Designing a minibinder against YdaF

The target is YdaF, a bacterial ribosomal N-acetyltransferase. Its site combines a loop rich in aromatic residues with neighboring helices and strands, and the 65-residue binder meets it with two helices.

Target sequence: MEQKRINIRPAKASELTEVHALVTSNNEWTKYNGPYFSYSHPTLEQFKASFFQRLLSGTELQLITADDIPIGTVNCYWECEETRWLEAGVVIYDANYWGQGIAALAVSLWVSYLFATKEIERVGLTTWSGNPRMMSLASKLGFQQEARLRKVRYFEGEYYDSIKYGVLRSEWEG

Starting binder: DPVLEKYIAELVVRFARSFFSYFKKQGQKPTDEQIRSELKMYMNLQGVAFDITDEELDRLKKEFQ

Computed backbone of the complex, before any changes:
């Protein structure tokens, strides 16, 4: 049986080089970043000073692990902190773990964490119509589609939409 | 942290070059709100929490738009 235990957690300080390699060793995951997000592969020094500090803290960025092996991250950022507008995200860097419901489980754990630890009434998720897996994830988790900006993402000869989802605390905890 | 500050500056420039080049090719000008929102998403992807100031945004637009 190939059931693996999926968890989220902060990084351990000893995991610096392993996590850096996870994020920088493969570009397949970057194909879903959209038409103008040129992902920059950080040096180990840059990574240690930025992404990894947030992973050590764990309040805005956590590892997704499969049997304690790092495979991805969940994240959040303030679209506007003063109005408590929080957005969440997920990346599975290792393509061998795609298509198995892992991202949905990780986001579910992460949204619960965000509601438990932050004074917010909503968690948002922004994606685009070129990323059907993320759209399906949002729908499966009970996020409401709140906006669809049609044909605002031109990419490789096609027009795509920007799509915003949200879930309320009352919907998640109720 | 000087390493982080320099890295942030590099990321902002990289974003601006890609972002404004995209909009120029489309014959479009992004709004300030679009720039702020997309930059926040980009910086978060790169692992950095960053809010651009009005001053910084004005300079970015003058340089790359």
């Amino acid at each position: 049986m190939e059931q693996k235990r999926i968890n989220i957690r902060p990084a351990k300080a000893s995991e610096l080089t392993e996590v850096h390699a996870l994020v920088t060793s493969n570009n397949e995951w970057t194909k879903y970043n959209g038409p103008y997000f040129s992902y920059s592969h950080p040096t180990l020094e840059q990574f240690k000073a930025s992404f990894f500090q947030r992973l050590l803290s764990g309040t805005e960025l956590q590892l997704i692990t499969a049997d304690d092996i790092p495979i991805g991250t969940v994240n959040c950022y303030w679209e506007c902190e003063e109005t408590r507008w929080l957005e969440a995200g997920v990346v599975i860097y290792d393509a061998n773990y795609w298509g198995q419901g892992i991202a949905a489980l990780a986001v579910s754990l992460w949204v619960s964490y965000l509601f438990a630890t932050k004074e917010i009434e909503r968690v948002g998720l922004t994606t685009w119509s070129g990323n059907p897996r993320m759209m399906s994830l949002a729908s499966k988790l009970g996020f409401q589609q709140e906006a669809r900006l049609r044909k605002v993402r031109y990419f490789e000869g096609e027009y795509y939409d920007s799509i915003k989802y949200g879930v309320l605390r009352s919907e998640w905890e109720g | 942290d000087p390493v982080l500050e320099k890295y942030i500056a590099e990321l902002v420039v990289r974003f601006a070059r890609s972002f404004f080049s995209y909009f120029k090719k489309q014959g479009q000008k992004p709004t300030d709100e679009q720039i702020r929102s997309e930059l926040k998403m980009y910086m978060n992807l790169q692992g950095v929490a960053f809010d651009i100031t009005d001053e910084e945004l004005d300079r970015l637009k003058k340089e790359f738009q």

All structures and changes in binding here come from computation, not measurement. Substitutions are always in the binder, and each mutant is made from and compared with the parent, the best design so far.

Q: Binder Q46, in helix 2, lies against target Y39 and S40 and hydrogen-bonds to the S40 backbone. Is predicted binding gained or reduced with Q46M?

A: Gained, and this mutant becomes the parent. Methionine keeps only the Y39 contact, while binder R14 and F23 pick up target S38 and Y36, respectively. A flexible nonpolar chain may suit the Y39 ring better than an amide does.

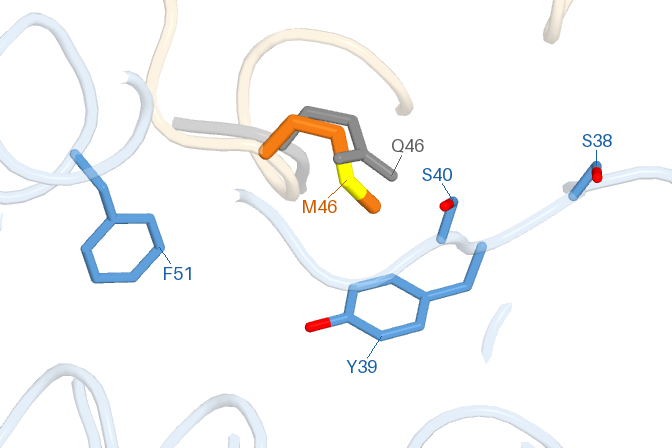
Q46M near target Y39 and S40, with the old side chain gray, the new one orange and target residues blue. Only one of the repeated predictions is pictured each time, with dashes for its possible hydrogen bonds; the discussion ignores those that don't recur across predictions.

Q: In helix 2, K40 hydrogen-bonds to the target's E79 backbone and N44 to its R54 and N75, and both touch its Y77. Is K40Y with N44L a neutral change?

A: No, it is predicted to be very detrimental. No reliable bound arrangement emerges. Losing those hydrogen bonds is a plausible cause, though the two effects cannot be separated here.

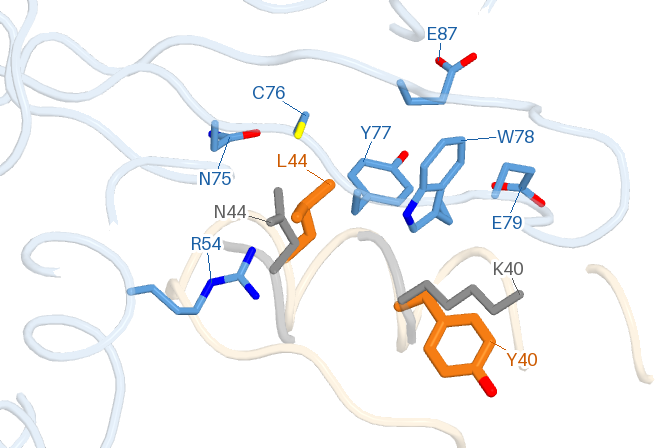
K40Y and N44L overlaid on the parent's pose, near target R54, N75, Y77 and E79.

Q: S18, in helix 1, hydrogen-bonds to the target's Y36 backbone, and M41, in helix 2, nestles against target F37, Y77 and T126. Is S18Q with M41W an upgrade or a downgrade?

A: A predicted downgrade. Q18 touches target F37 and bonds to S38, while W41 trades target T126 for N33. Binder R14 and Y42 lose their contacts with target S38, suggesting that the larger side chains displace neighbors.

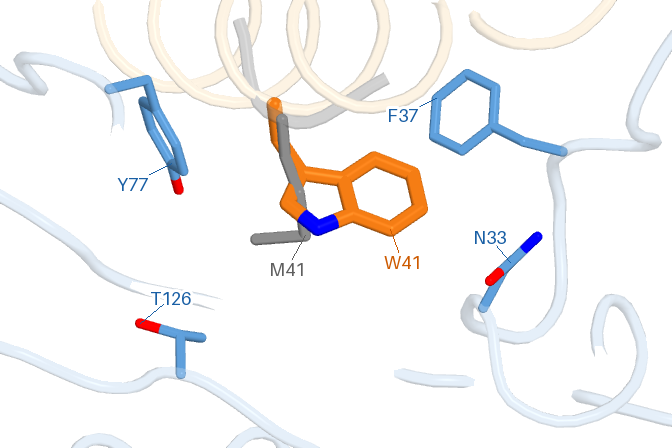
M41W among target N33, F37, Y77 and T126.

Q: In helix 2, K40 contacts target Y77 and E79, and L45 rests on target W29 and N33. If the binder carried K40L and L45E, would binding get stronger?

A: No, it is expected to weaken greatly, and the binder cannot be placed with confidence. Burying a charge against tryptophan, removing lysine's hydrogen bond, or both could be responsible.

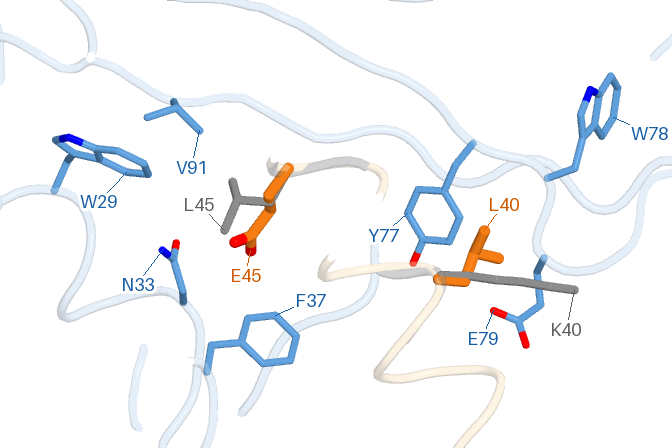
K40L and L45E overlaid on the parent's pose, near target W29, N33, Y77 and E79.

Q: Binder S18 offers its small hydroxyl to the target's Y36 backbone. What does S18Y do to affinity?

A: Nothing meaningful; predicted affinity holds steady and the parent stays. Tyrosine leans on target S38 instead, and binder F15 leaves target F37. The new packing may offset the losses.

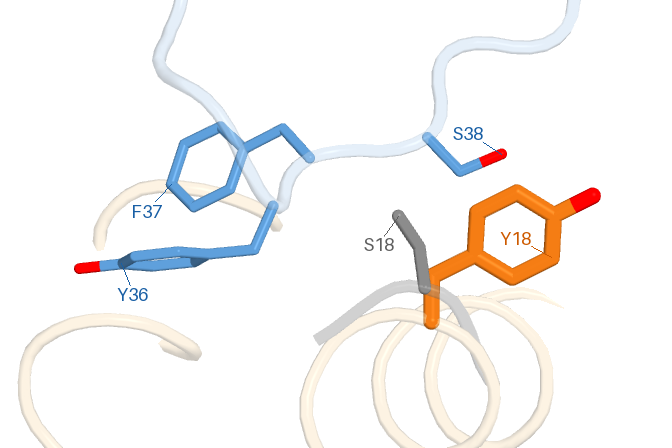
S18Y beside target Y36, F37 and S38.

Q: Q26, in helix 1, touches target Y154. Is binding gained or reduced with Q26V?

A: Neither; computed binding is about unchanged, and Q26 stays. Valine makes no lasting target contact, so this interaction seems dispensable.

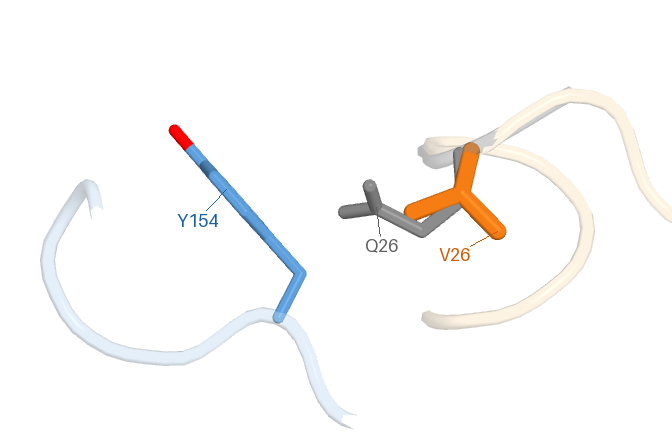
Q26V near target Y154.

Q: Y22, in helix 1, sits against target P35 and Y36 and bonds to the Y154 backbone, while binder loop residue A49 grazes target R54. Is Y22W with A49H neutral?

A: No, it is predicted to be detrimental. W22 keeps the bond but trades target P35 for packing against R153 and Y154, and H49 bonds to target E60. Binder F15 and F23 lose target F37 and Y36, so loosened aromatic packing may outweigh the additions.

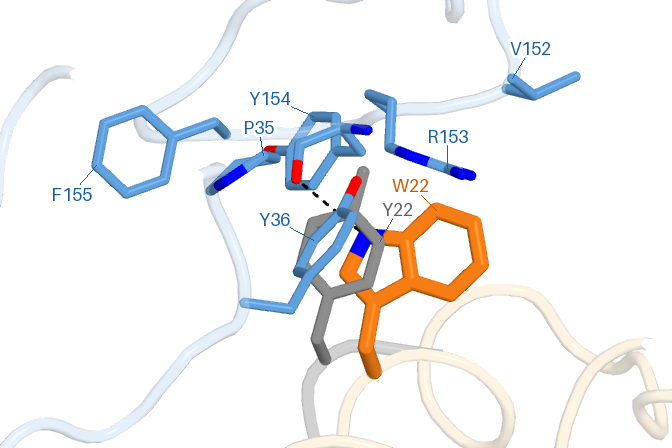
Y22W among target P35, Y36, R153 and Y154.

Q: Binder K40 runs along target Y77 to bond with the E79 backbone. Is K40L alone an upgrade or a downgrade?

A: A large predicted downgrade. Leucine touches both residues but cannot make the hydrogen bond. Binder E38 and N44 also lose bonds to target Y36 and R54, and binder M41 leaves target Y77. Lysine's amine probably helps seat helix 2, which fits both earlier mutants at this position.

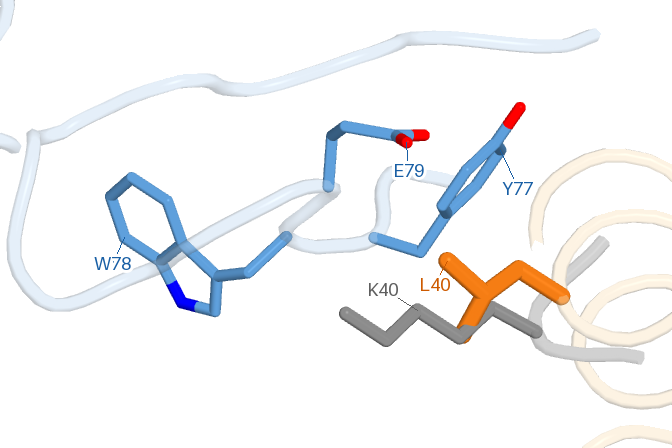
K40L beside target Y77, W78 and E79.

Q: E10, in helix 1, bonds to the target's Q46, while binder N44 bonds to target R54 and N75 and touches Y77. Would E10L with N44Y strengthen binding?

A: No, predicted binding weakens sharply, leaving no trustworthy pose. Leucine cannot replace glutamate's bond, and tyrosine may be too bulky for asparagine's place; either could matter.

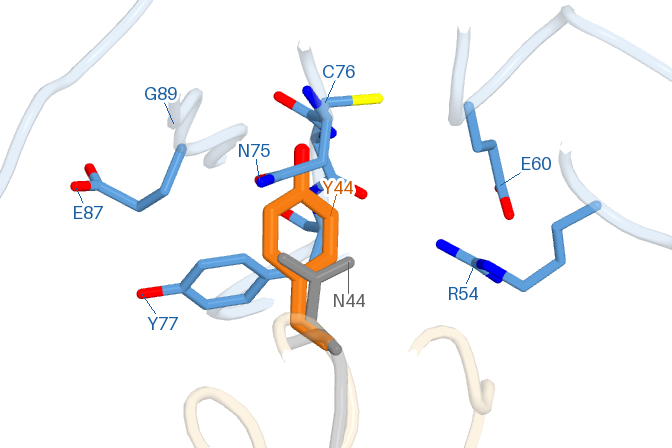
N44Y overlaid on the parent's pose, near target R54, N75 and Y77.

Q: S37, in helix 2, hydrogen-bonds to target E79. What does S37N do to affinity?

A: It lowers predicted affinity greatly. Asparagine only brushes E79, and the bond is gone. Polarity alone seems insufficient: serine's short reach probably puts its hydroxyl where the carboxylate can accept it.

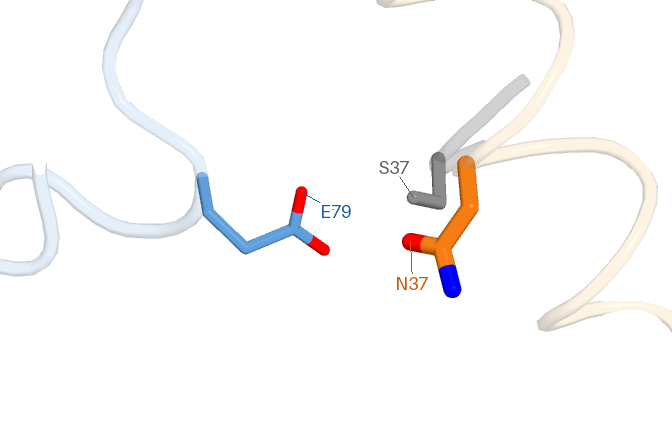
S37N next to target E79.

Q: In helix 1, Y7 lies on target Q46 and S50, and F23 on target Y36. Is binding gained or reduced with Y7H and F23V?

A: Predicted binding is much reduced. The binder shifts, with H7 bonding to the target's E79 backbone and V23 finding no stable partner. Binder R14, F19 and Y22 lose packing along the target loop. One or both original rings may keep helix 1 aligned.

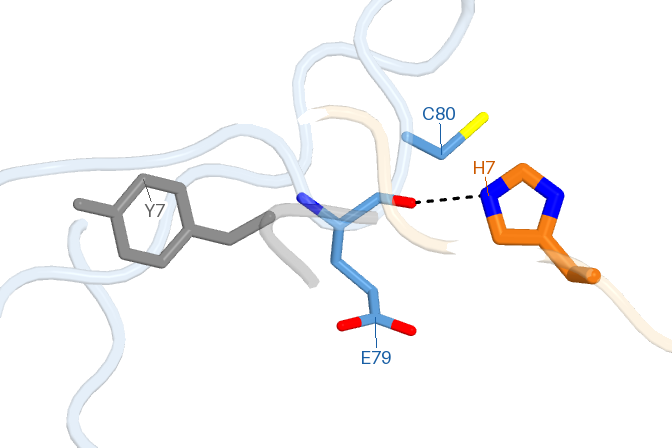
Y7H near target E79 and C80, with the parent overlaid on the new pose.

Q: Binder Q26 rests against target Y154. Is Q26W neutral as far as binding goes?

A: Yes, it is predicted to be about neutral, and the parent stays. Tryptophan still touches Y154. Together with the valine result, this suggests a tolerant position that contributes little.

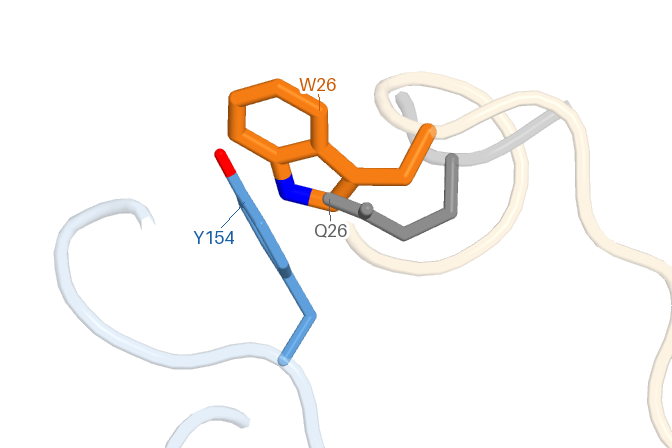
Q26W near target Y154.

Q: R14, in helix 1, bonds to target S38 and lies against S38 and S40, while binder F23 touches target Y36. Is R14K with F23W an upgrade or a downgrade?

A: A predicted downgrade. K14 bonds to target S40 but loses S38, and W23 holds no consistent contact. Lost packing at either position could explain it.

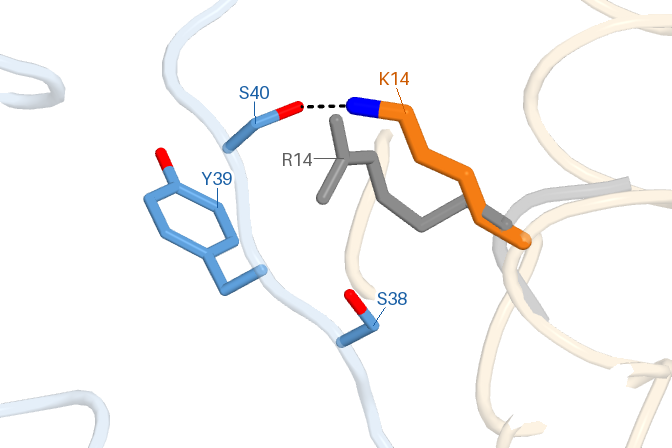
R14K beside target S38, Y39 and S40.

Q: Binder S37 and K40 both bond to target E79, and the lysine also touches target Y77. With S37T and K40E, would binding get stronger?

A: No, it is expected to weaken drastically, with no dependable pose. Glutamate cannot donate lysine's bond and may repel E79, although threonine's extra methyl could also interfere.

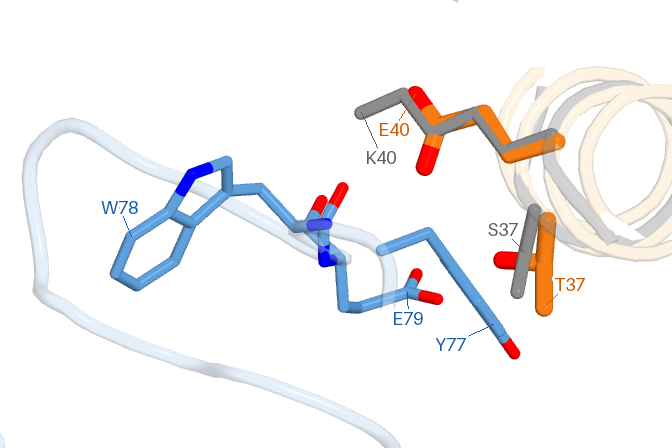
S37T and K40E overlaid on the parent's pose, near target Y77, W78 and E79.

Q: Binder R14 contacts target S38 and S40, bonding to the first, and E38, in helix 2, touches and bonds to target Y36. What do R14E and E38D do to affinity?

A: They raise predicted affinity, and both pass into the parent. E14 bonds to both serines, while the shorter D38 preserves the Y36 contacts. A carboxylate accepting two hydrogen bonds may explain the gain, but neither substitution is tested alone.

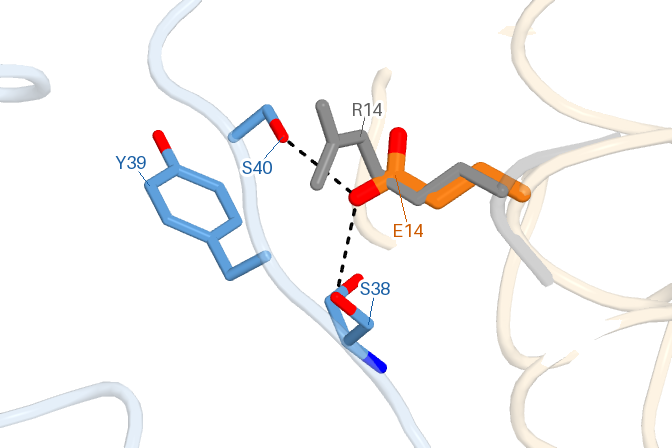
R14E beside target S38, Y39 and S40.

Q: In helix 2, D38 bonds to target Y36, and M41 touches target F37, Y77 and T126. Is binding gained or reduced with D38V and M41N?

A: Reduced, by prediction. V38 meets target Y36 and F37 without a hydrogen bond, and N41 retains only target Y77. Binder L45 gains target F37, but binder F15 loses it and binder E14 loses both serine bonds. Swapping polar and nonpolar character probably unsettles the grip on the loop.

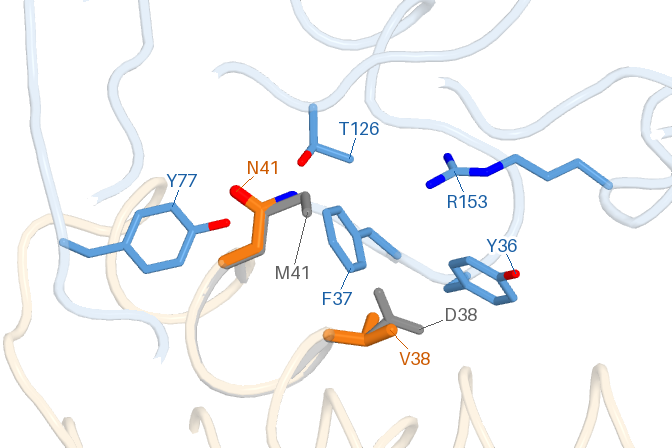
D38V and M41N among target Y36, F37, Y77 and T126.

The best design carries Q46M, R14E and E38D, and is predicted to bind far better than the start.

Final binder: DPVLEKYIAELVVEFARSFFSYFKKQGQKPTDEQIRSDLKMYMNLMGVAFDITDEELDRLKKEFQ

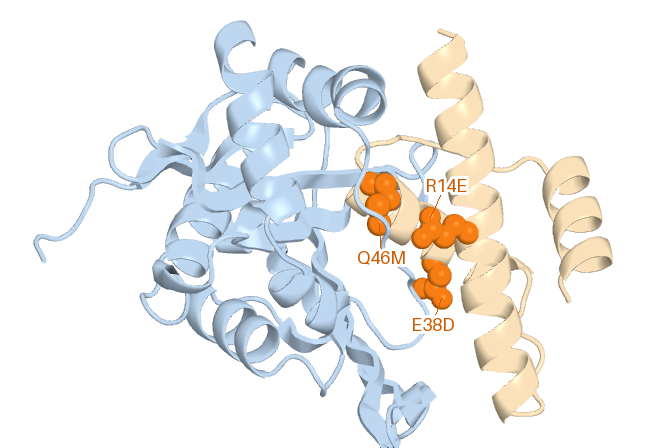
The final complex, with the target pale blue, the binder pale orange and the substituted side chains as orange spheres.

At the target's strands, the predictions favor precise polar contacts from helix 2. The clearest are binder S37 and K40, a small hydroxyl and a long amine that hold target E79. Binder N44, bonding to target R54 and N75, also looks worth keeping, though its evidence comes from paired substitutions.

Around the target's aromatic loop, they favor nonpolar packing edged with hydrogen bonds. Binder F15, F19, Y22, F23, M41 and Y42 surround target Y36 and F37, binder M46 meets target Y39, and the binder's acidic E14 and D38 bond to the loop's serines and Y36. Binder Y7 and L45 add packing against the target's helices.

Binder position 26 appears tolerant, and position 18 accepts tyrosine, without predicted gain. The predictions argue against sacrificing the bonds to target E79 and, less certainly, against tryptophan at binder positions 22, 23 or 41, a charge at 45, or smaller side chains at 7 and 23.